# Mutating a minibinder against a PadR-family transcription regulator

The target was the transcription regulator PadR N-terminal domain-containing protein from Bacillota.

Target sequence: MSKQATQENEQLTDAMFYILLALLEERYGYVIMKYIEELSDGMMQMGPGTLYTLLKKLTKLQWIQQLTSDSRTKTYLITQEGKRILCQEVKRRERMVEDANKALKKGIV

Starting binder sequence: MFFYMNPAGLANFRQFADATDDKDDLQDAVNFLLAFLRDLYRSGGANTPEGRRLARESEALVRELQRRIAA

In silico complex, binder last:
């Protein structure tokens, strides 16, 4: 109940959104930052401490999972719940864009 | 494009490290810094005064975090 209410009350920040996108494939922290910069064409930037704070938060929410490997490097991967949350956010943002386009189109006409 | 740490990014990373006692978090931070340092040295970015300072500060943070992991 409280976890679901928290999810329903929290919107994904742009940083969290891009972290979930980057973790549709298994990646570790440094590569996550490189991937996000490339994916967003430099529009999304975050400090490395912010990245790890959000990785910890997203892991605690169980939207991503930390994977065990034989190396000392920990990797992360989106969970099924994380994919559901990401898809919901995409739909939410699509609706906002549609609403804005309608309003802007009327203003330009 | 290269992910690049600057003094503000390093300060941001130190704040994260200070806020946690989790050795796995500290090890992840060490691994990130080592990957950054490798790229910085290979690119020649440490050949500038700013790059040398950033490299030294990053290396100092690695040693500090490794001591905390070992403790």
């Amino acid at each position: 109940m409280s976890k679901q209410a928290t999810q329903e009350n929290e919107q994904l920040t742009d940083a969290m959104f891009y972290i979930l996108l980057a973790l549709l494939e298994e990646r570790y922290g440094y590569v996550i930052m490189k991937y996000i910069e490339e994916l967003s064409d430099g529009m999304m930037q975050m400090g490395p401490g912010t990245l790890y704070t959000l990785l910890k938060k997203l892991t605690k929410l169980q939207w991503i999972q930390q994977l065990t490997s034989d190396s000392r490097t920990k990797t992360y991967l989106i969970t099924q719940e994380g994919k559901r949350i990401l898809c919901q956010e995409v739909k939410r943002r699509e609706r906002m864009v549609e609403d804005a386009n309608k309003a802007l189109k009327k203003g330009i006409v | 494009m290269f992910f690049y740490m600057n003094p503000a990014g390093l300060a941001n990373f130190r704040q994260f490290a200070d806020a946690t006692d989790d050795k796995d978090d500290l090890q992840d931070a060490v691994n990130f810094l080592l990957a950054f340092l490798r790229d910085l040295y290979r690119s020649g970015g440490a050949n500038t005064p700013e790059g040398r300072r950033l490299a030294r500060e990053s290396e100092a943070l690695v040693r500090e975090l490794q001591r905390r992991i070992a403790a």

All structures and effects on binding were computed rather than measured, with each outcome reflecting how a structure prediction model judged the interface.

## Round 1: Phe32Ala

Phe32, on the binder's second helix, lay against the target's Gly29, Tyr30, Met33, Pro48 and Tyr52. With alanine there, the design was predicted to bind worse, so the starting sequence remained the incumbent, the best design so far. The variant could not be placed confidently on the target. A methyl group was probably too small to cover this largely hydrophobic patch.

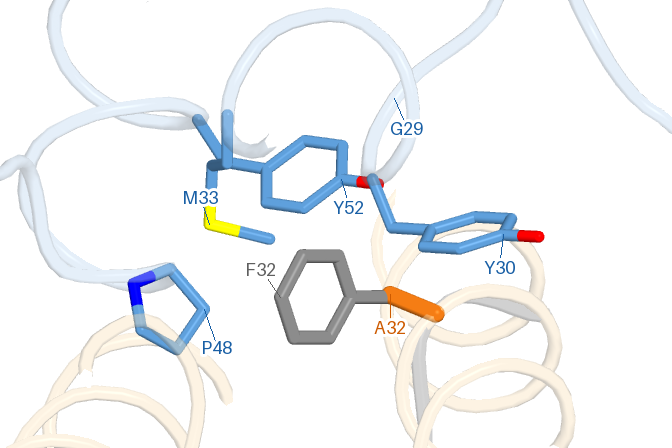
Phe32Ala beside target Gly29, Tyr30, Met33, Pro48 and Tyr52, with the old side chain in gray, the new one in orange and target residues in blue. Here and below, any dashes link polar atoms that lie close in one sampled model; some don't hold up in repeat predictions, and the text doesn't count them.

## Round 2: Phe3Arg

In the binder's N-terminal loop, Phe3 only grazed target Tyr30. Arginine was predicted to be beneficial, and the mutation was carried forward. Arg3 rested against target Glu37, suggesting that a polar side chain suited this acidic neighbourhood better than an underused aromatic ring.

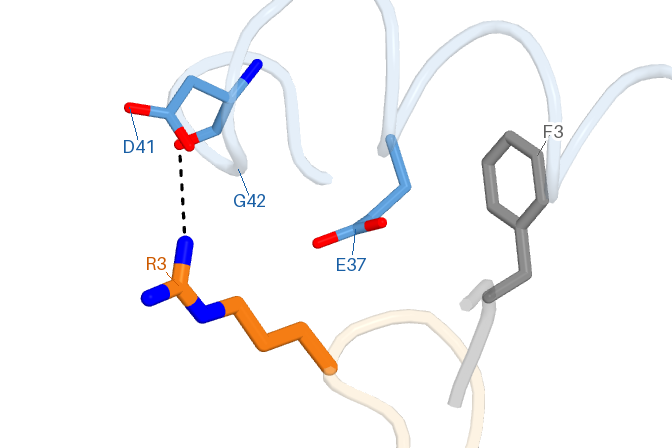
Phe3Arg near target Glu37, Asp41 and Gly42, with the old binder superimposed on the new pose.

## Round 3: Phe32Ser

Serine replaced the binder's Phe32, whose ring still contacted target Gly29, Tyr30, Met33, Pro48 and Tyr52. The variant was predicted to bind far worse than the incumbent and was dropped. No reliable binding pose emerged. As with alanine, lost hydrophobic bulk was the likely cause, and a hydroxyl group is also costly to bury without a partner.

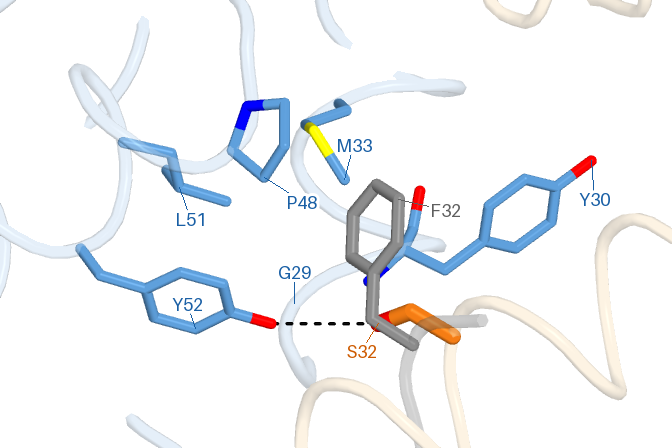
Phe32Ser among target Gly29, Tyr30, Met33, Pro48, Leu51 and Tyr52.

## Round 4: Glu57Asp

Glu57, on the binder's third helix, had no consistent contact with the target. Shortening it to aspartate was predicted to be neutral, and the incumbent stayed. Asp57 kept the charge and likewise had no partner. Elsewhere, binder Asp24 lost its contact with target Lys74, apparently at little cost.

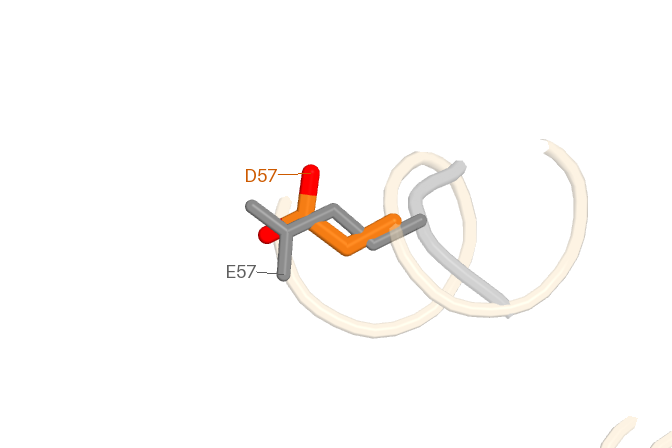
Glu57Asp, with no target residue near enough to be drawn.

## Round 5: Asp39Asn

Asp39, on the binder's second helix, touched and hydrogen-bonded to target Tyr30 and formed a salt bridge with target Lys34. Its conversion to asparagine was predicted to be strongly deleterious and was not kept.

Asn39 preserved the interactions with Tyr30 but lost the salt bridge. Binder Asp24 also parted from target Lys74, though that had been tolerated in round 4. Since asparagine has nearly the shape of aspartate, the missing negative charge was the likeliest explanation.

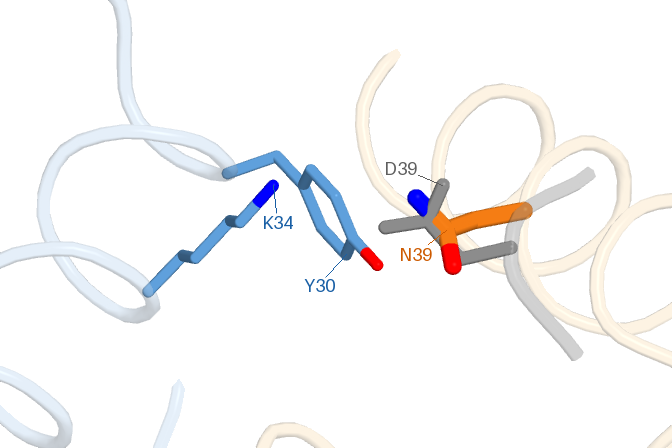
Asp39Asn next to target Tyr30 and Lys34.

## Round 6: Asp25Leu

Earlier on the same binder helix, Asp25 formed salt bridges with target Lys56 and Lys74. The leucine variant was predicted to bind worse and was set aside. Leu25 merely brushed those lysines, and binder Asp28 lost its own salt bridge to Lys74. A hydrocarbon side chain presumably offered little to this positively charged surface.

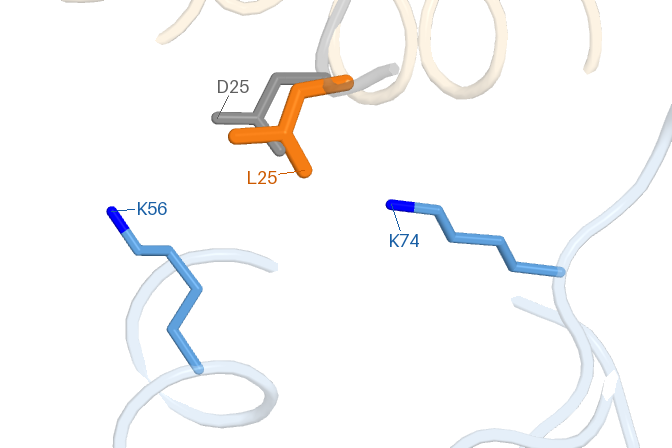
Asp25Leu with target Lys56 and Lys74.

## Round 7: Phe36Leu

The binder's Phe36, also on the second helix, leaned against target Tyr30. With leucine in its place, predicted binding was far worse, so phenylalanine stayed. The modelled complex was too uncertain to yield new contacts. Leucine is hydrophobic too, which suggested that the size or flat aromatic face of the ring mattered here.

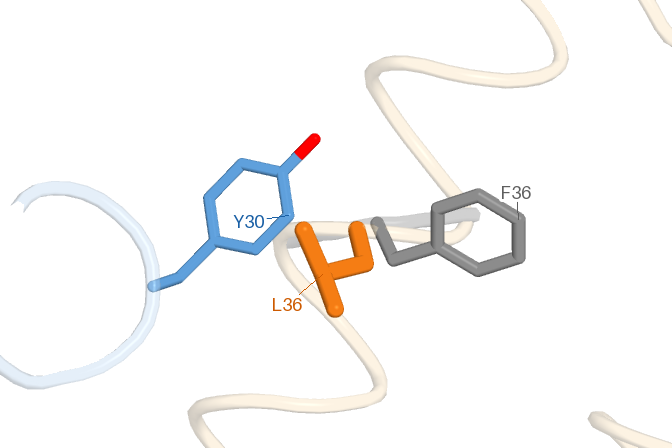
Phe36Leu beside target Tyr30, with the variant superimposed on the earlier design's pose.

## Round 8: Leu26Trp

Leu26 sat on the binder's second helix without any lasting target contact. The tryptophan variant was predicted to bind better and became the incumbent. Trp26 did not engage the target steadily either, so the contacts did not explain the gain. An effect on the binder's own packing was possible but not shown.

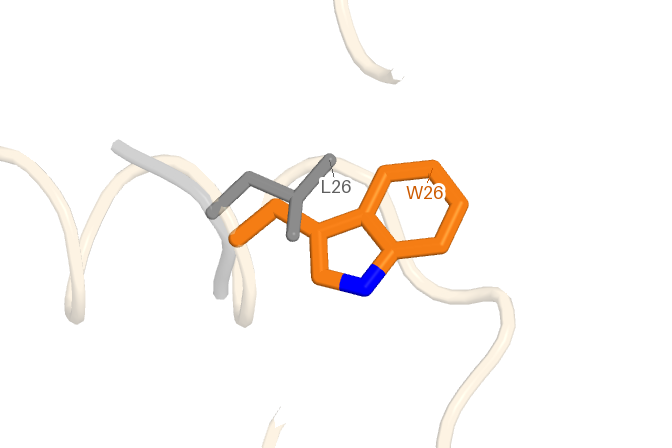
Leu26Trp, with no target residue within drawing distance.

## Round 9: Phe13Leu

From the binder's first helix, Phe13 reached target Pro48, Gly49 and Tyr52. Leucine was predicted to be beneficial here and joined Arg3 and Trp26 in the incumbent.

Leu13 touched only Pro48, while binder Phe16 gained a contact with target Lys56. The smaller side chain may have let the first helix settle more favorably. A residue can thus touch less of the target while the predicted interface as a whole improves.

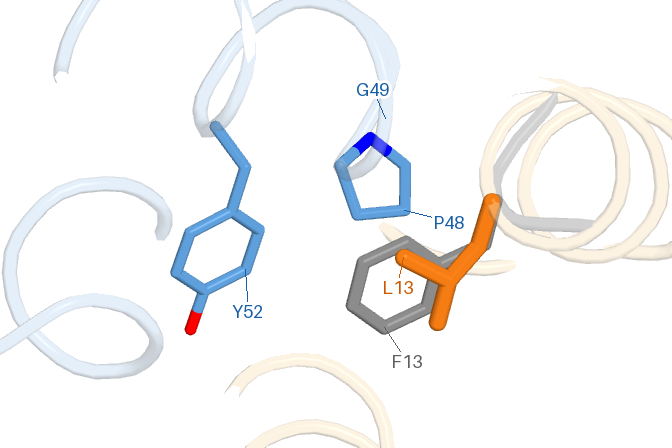
Phe13Leu alongside target Pro48, Gly49 and Tyr52.

## Round 10: Met5Trp

Met5, in the binder's N-terminal loop, made only glancing contact with target Pro48. Tryptophan was predicted to be highly deleterious and was discarded. Trp5 found no stable partner on the target. Losing so faint a contact hardly explained the outcome, though the bulky, rigid ring may have disturbed the way the loop lay.

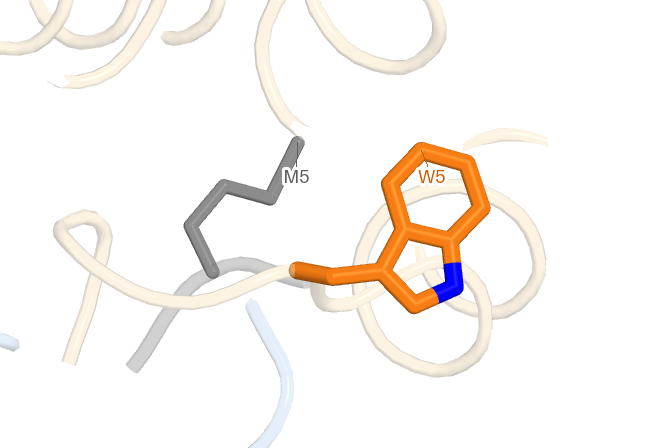
Met5Trp, with the old binder overlaid on the new pose and no target residue close enough to show.

## Round 11: Asp28Ser

Asp28, on the binder's second helix, lay against target Tyr52 and Lys74 and formed a salt bridge with that lysine. The serine variant was predicted to bind about as well as the incumbent, which was retained. Ser28 kept the Tyr52 contact and gave up Lys74. This salt bridge therefore seemed dispensable, unlike the one made by binder Asp39.

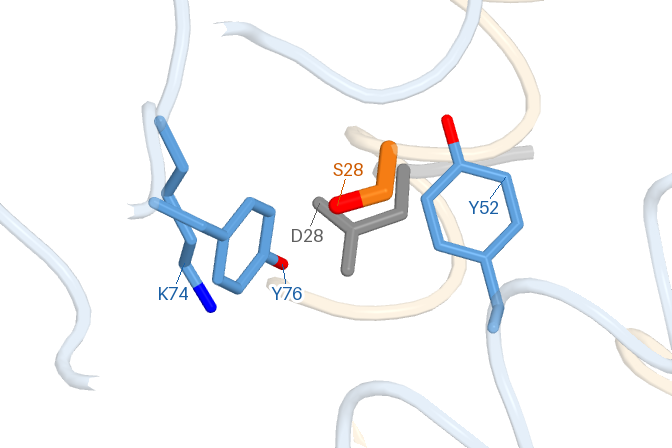
Asp28Ser near target Tyr52, Lys74 and Tyr76.

## Round 12: Ala60Asp

On the binder's third helix, Ala60 made no regular contact with the target. Introducing aspartate left predicted binding essentially unchanged, and the mutation was not adopted. Asp60 also stayed clear of the interface, probably too far away for its charge to matter.

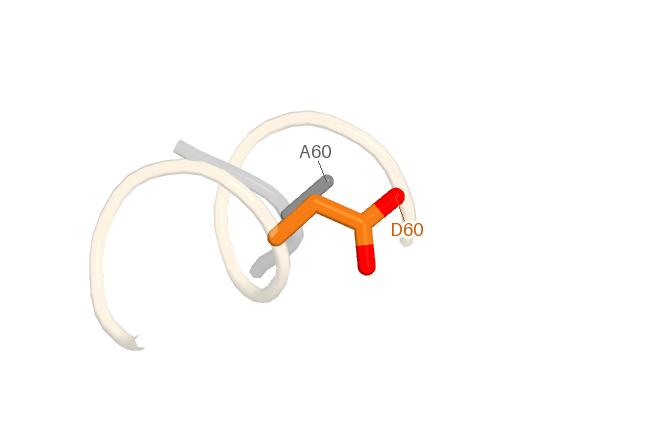
Ala60Asp, with no target residue close enough to appear.

## Round 13: Asn47Asp

Asn47 lay in the loop between the binder's second and third helices, without a steady target partner. Aspartate was predicted to be neutral, leaving the incumbent in place. Asp47 gained no contact. The difference between amide and acid, so consequential at binder position 39, apparently meant little without a target charge to pair with.

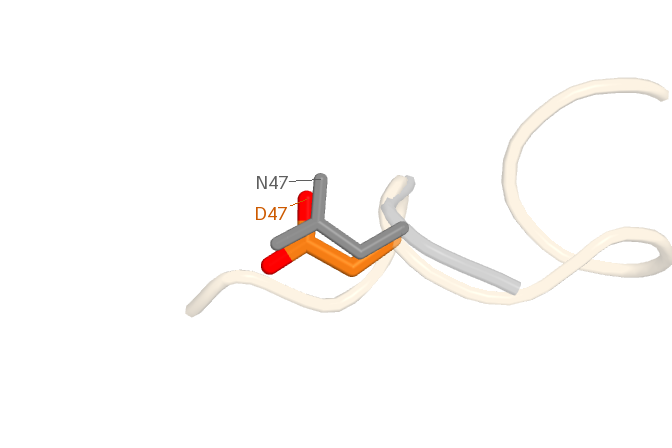
Asn47Asp, with no target residue in range to be drawn.

## Round 14: Asp25Trp

In the incumbent, binder Asp25 rested against target Lys56 and formed a salt bridge with it. Substituting tryptophan gave a design predicted to bind far worse, and it was rejected.

Trp25 spread over target Gly49, Tyr52 and Lys56 and hydrogen-bonded to target Thr53. However, the salt bridge disappeared, binder Asn12 stopped packing against Gly49, and binder Phe16 lost Tyr52 and Lys56. As with leucine, removing the charge probably hurt, and the large ring seemed also to win its contacts at the first helix's expense.

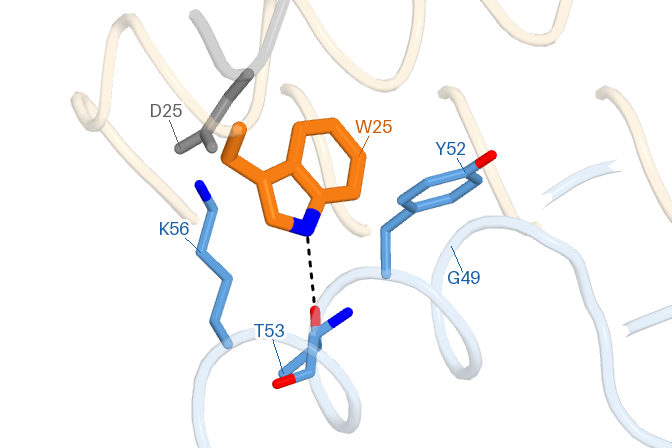
Asp25Trp with target Gly49, Tyr52, Thr53 and Lys56.

## Round 15: Phe16Tyr

Phe16, on the binder's first helix, contacted target Gly49, Tyr52 and Lys56. Tyrosine was predicted to make no appreciable difference and was not carried forward. Tyr16 met the same residues, suggesting that the shared ring did the work. Elsewhere, binder Met5 gained packing against target Pro48, while binder Asp25 lost its packing against Lys56.

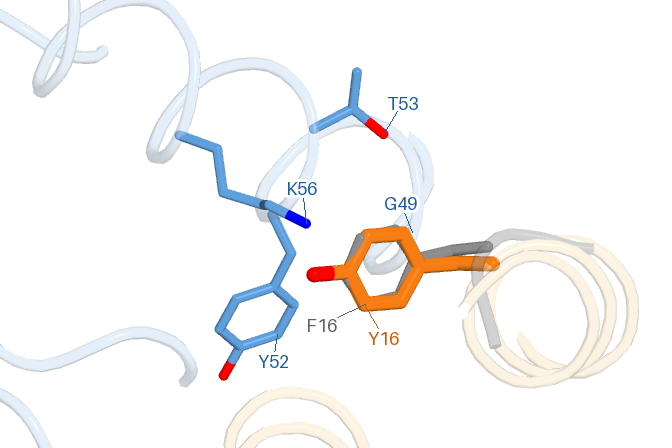
Phe16Tyr beside target Gly49, Tyr52, Thr53 and Lys56.

## Round 16: Phe32Gln

Glutamine took the place of binder Phe32, which covered target Gly29, Tyr30, Met33, Pro48 and Tyr52. This mutation was predicted to be severely deleterious, and the incumbent stood. Once again, the binder had no dependable placement. Glutamine is longer than alanine or serine, but its polar amide was presumably a poor substitute for a broad nonpolar ring.

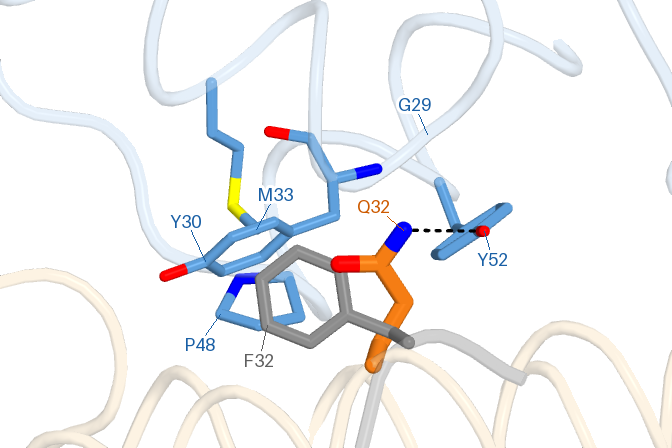
Phe32Gln amid target Gly29, Tyr30, Met33, Pro48 and Tyr52.

## Round 17: Arg3Thr

In the incumbent's N-terminal loop, Arg3 lay against target Glu37, formed a salt bridge with it and hydrogen-bonded to the backbone of target Asp41. The threonine variant was predicted to bind about equally well, so arginine stayed. Thr3 replaced those interactions with a hydrogen bond to Glu37. Together with round 2, this suggested that a polar partner for Glu37 sufficed, even without a positive charge.

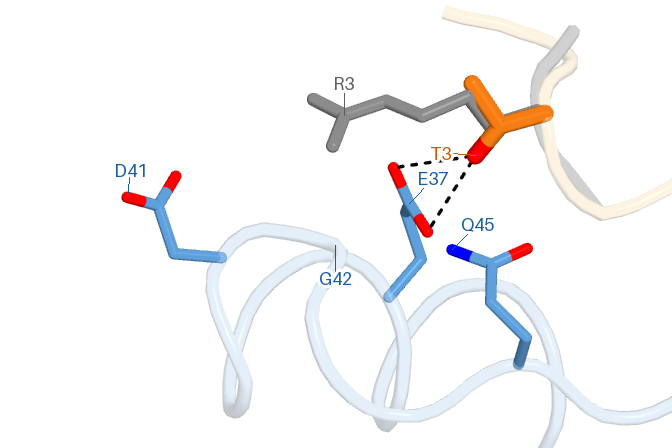
Arg3Thr near target Glu37, Asp41, Gly42 and Gln45.

## Round 18: Asn31Asp

Asn31, on the binder's second helix, hydrogen-bonded to the backbone of target Arg72. The switch to aspartate was predicted to be neutral and was not retained. Asp31 had no persistent target contact, perhaps because a carboxylate cannot donate a hydrogen bond as an amide can. The original bond appeared to contribute little.

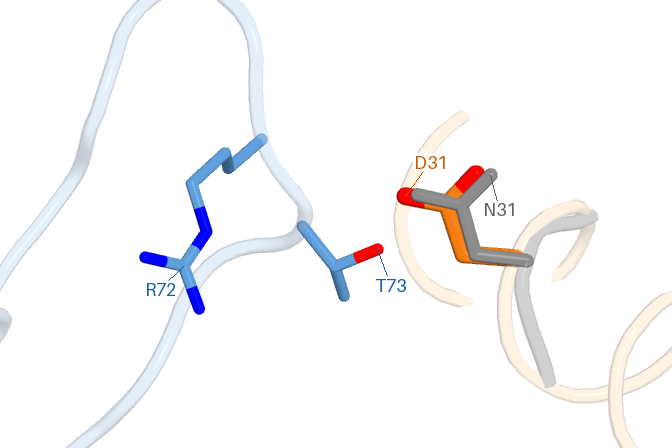
Asn31Asp next to target Arg72 and Thr73.

## Round 19: Tyr4Val

Tyr4, in the binder's N-terminal loop, hydrogen-bonded to target Tyr30 and lay along target Tyr30, Met33, Lys34 and Glu37. With valine, the design was predicted to bind much as before, and the incumbent was kept. Val4 lost the hydrogen bond and the Glu37 contact but still touched the others, while binder Met5 gained packing against target Pro48. The remaining nonpolar contact was probably enough.

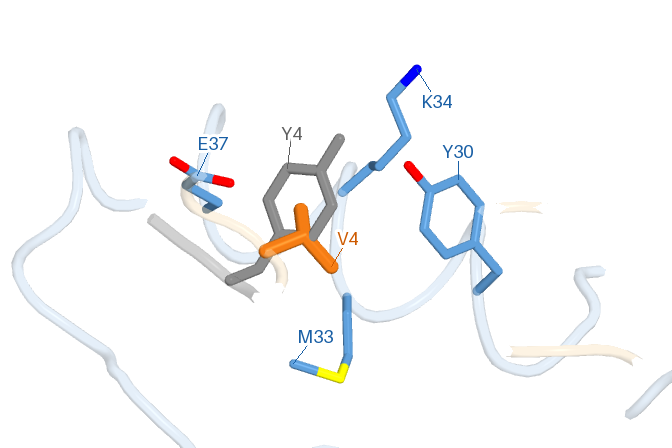
Tyr4Val alongside target Tyr30, Met33, Lys34 and Glu37.

## The final design

The best design overall carried Phe3Arg, Phe13Leu and Leu26Trp. It was predicted to bind far better than the starting design, and its interface was modelled with confidence.

Final binder sequence: MFRYMNPAGLANLRQFADATDDKDDWQDAVNFLLAFLRDLYRSGGANTPEGRRLARESEALVRELQRRIAA

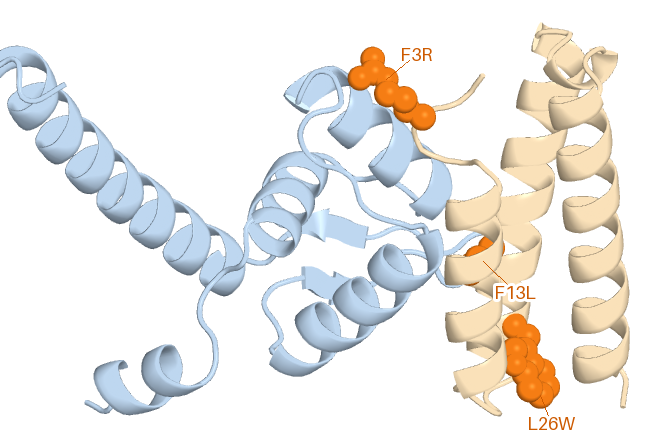
The whole final complex, with the target in pale blue, the binder in pale orange and side chains that differ from the start as orange spheres.

## What this target wants from a binder

The predictions favored an aromatic centre on the binder's second helix. Phe32 covered the target patch around Tyr30, Met33, Pro48 and Tyr52, where small or polar replacements were deleterious. Binder Phe36 met target Tyr30, and even leucine could not stand in for it.

They also favored an acid on either side of that centre, with binder Asp25 facing target Lys56 and binder Asp39 facing target Lys34. The salt bridge from binder Asp28 and the hydrogen bond from binder Asn31 each seemed expendable.

On the binder's first helix, leucine was preferred to phenylalanine at position 13, and either phenylalanine or tyrosine served at 16. Binder Asn12 hydrogen-bonded to target Gly49 and Thr50, but its importance went untested. In the binder's N-terminal loop, position 3 suited a polar partner for target Glu37, and position 4 accepted tyrosine or valine. Tryptophan was favored at binder position 26 for reasons the contacts did not reveal, while the mutations at 47, 57 and 60 were neutral.

For predicted binding, the changes to avoid in the binder were removing the ring at 32 or 36, removing the charge at 25 or 39, and placing tryptophan at 5 or 25.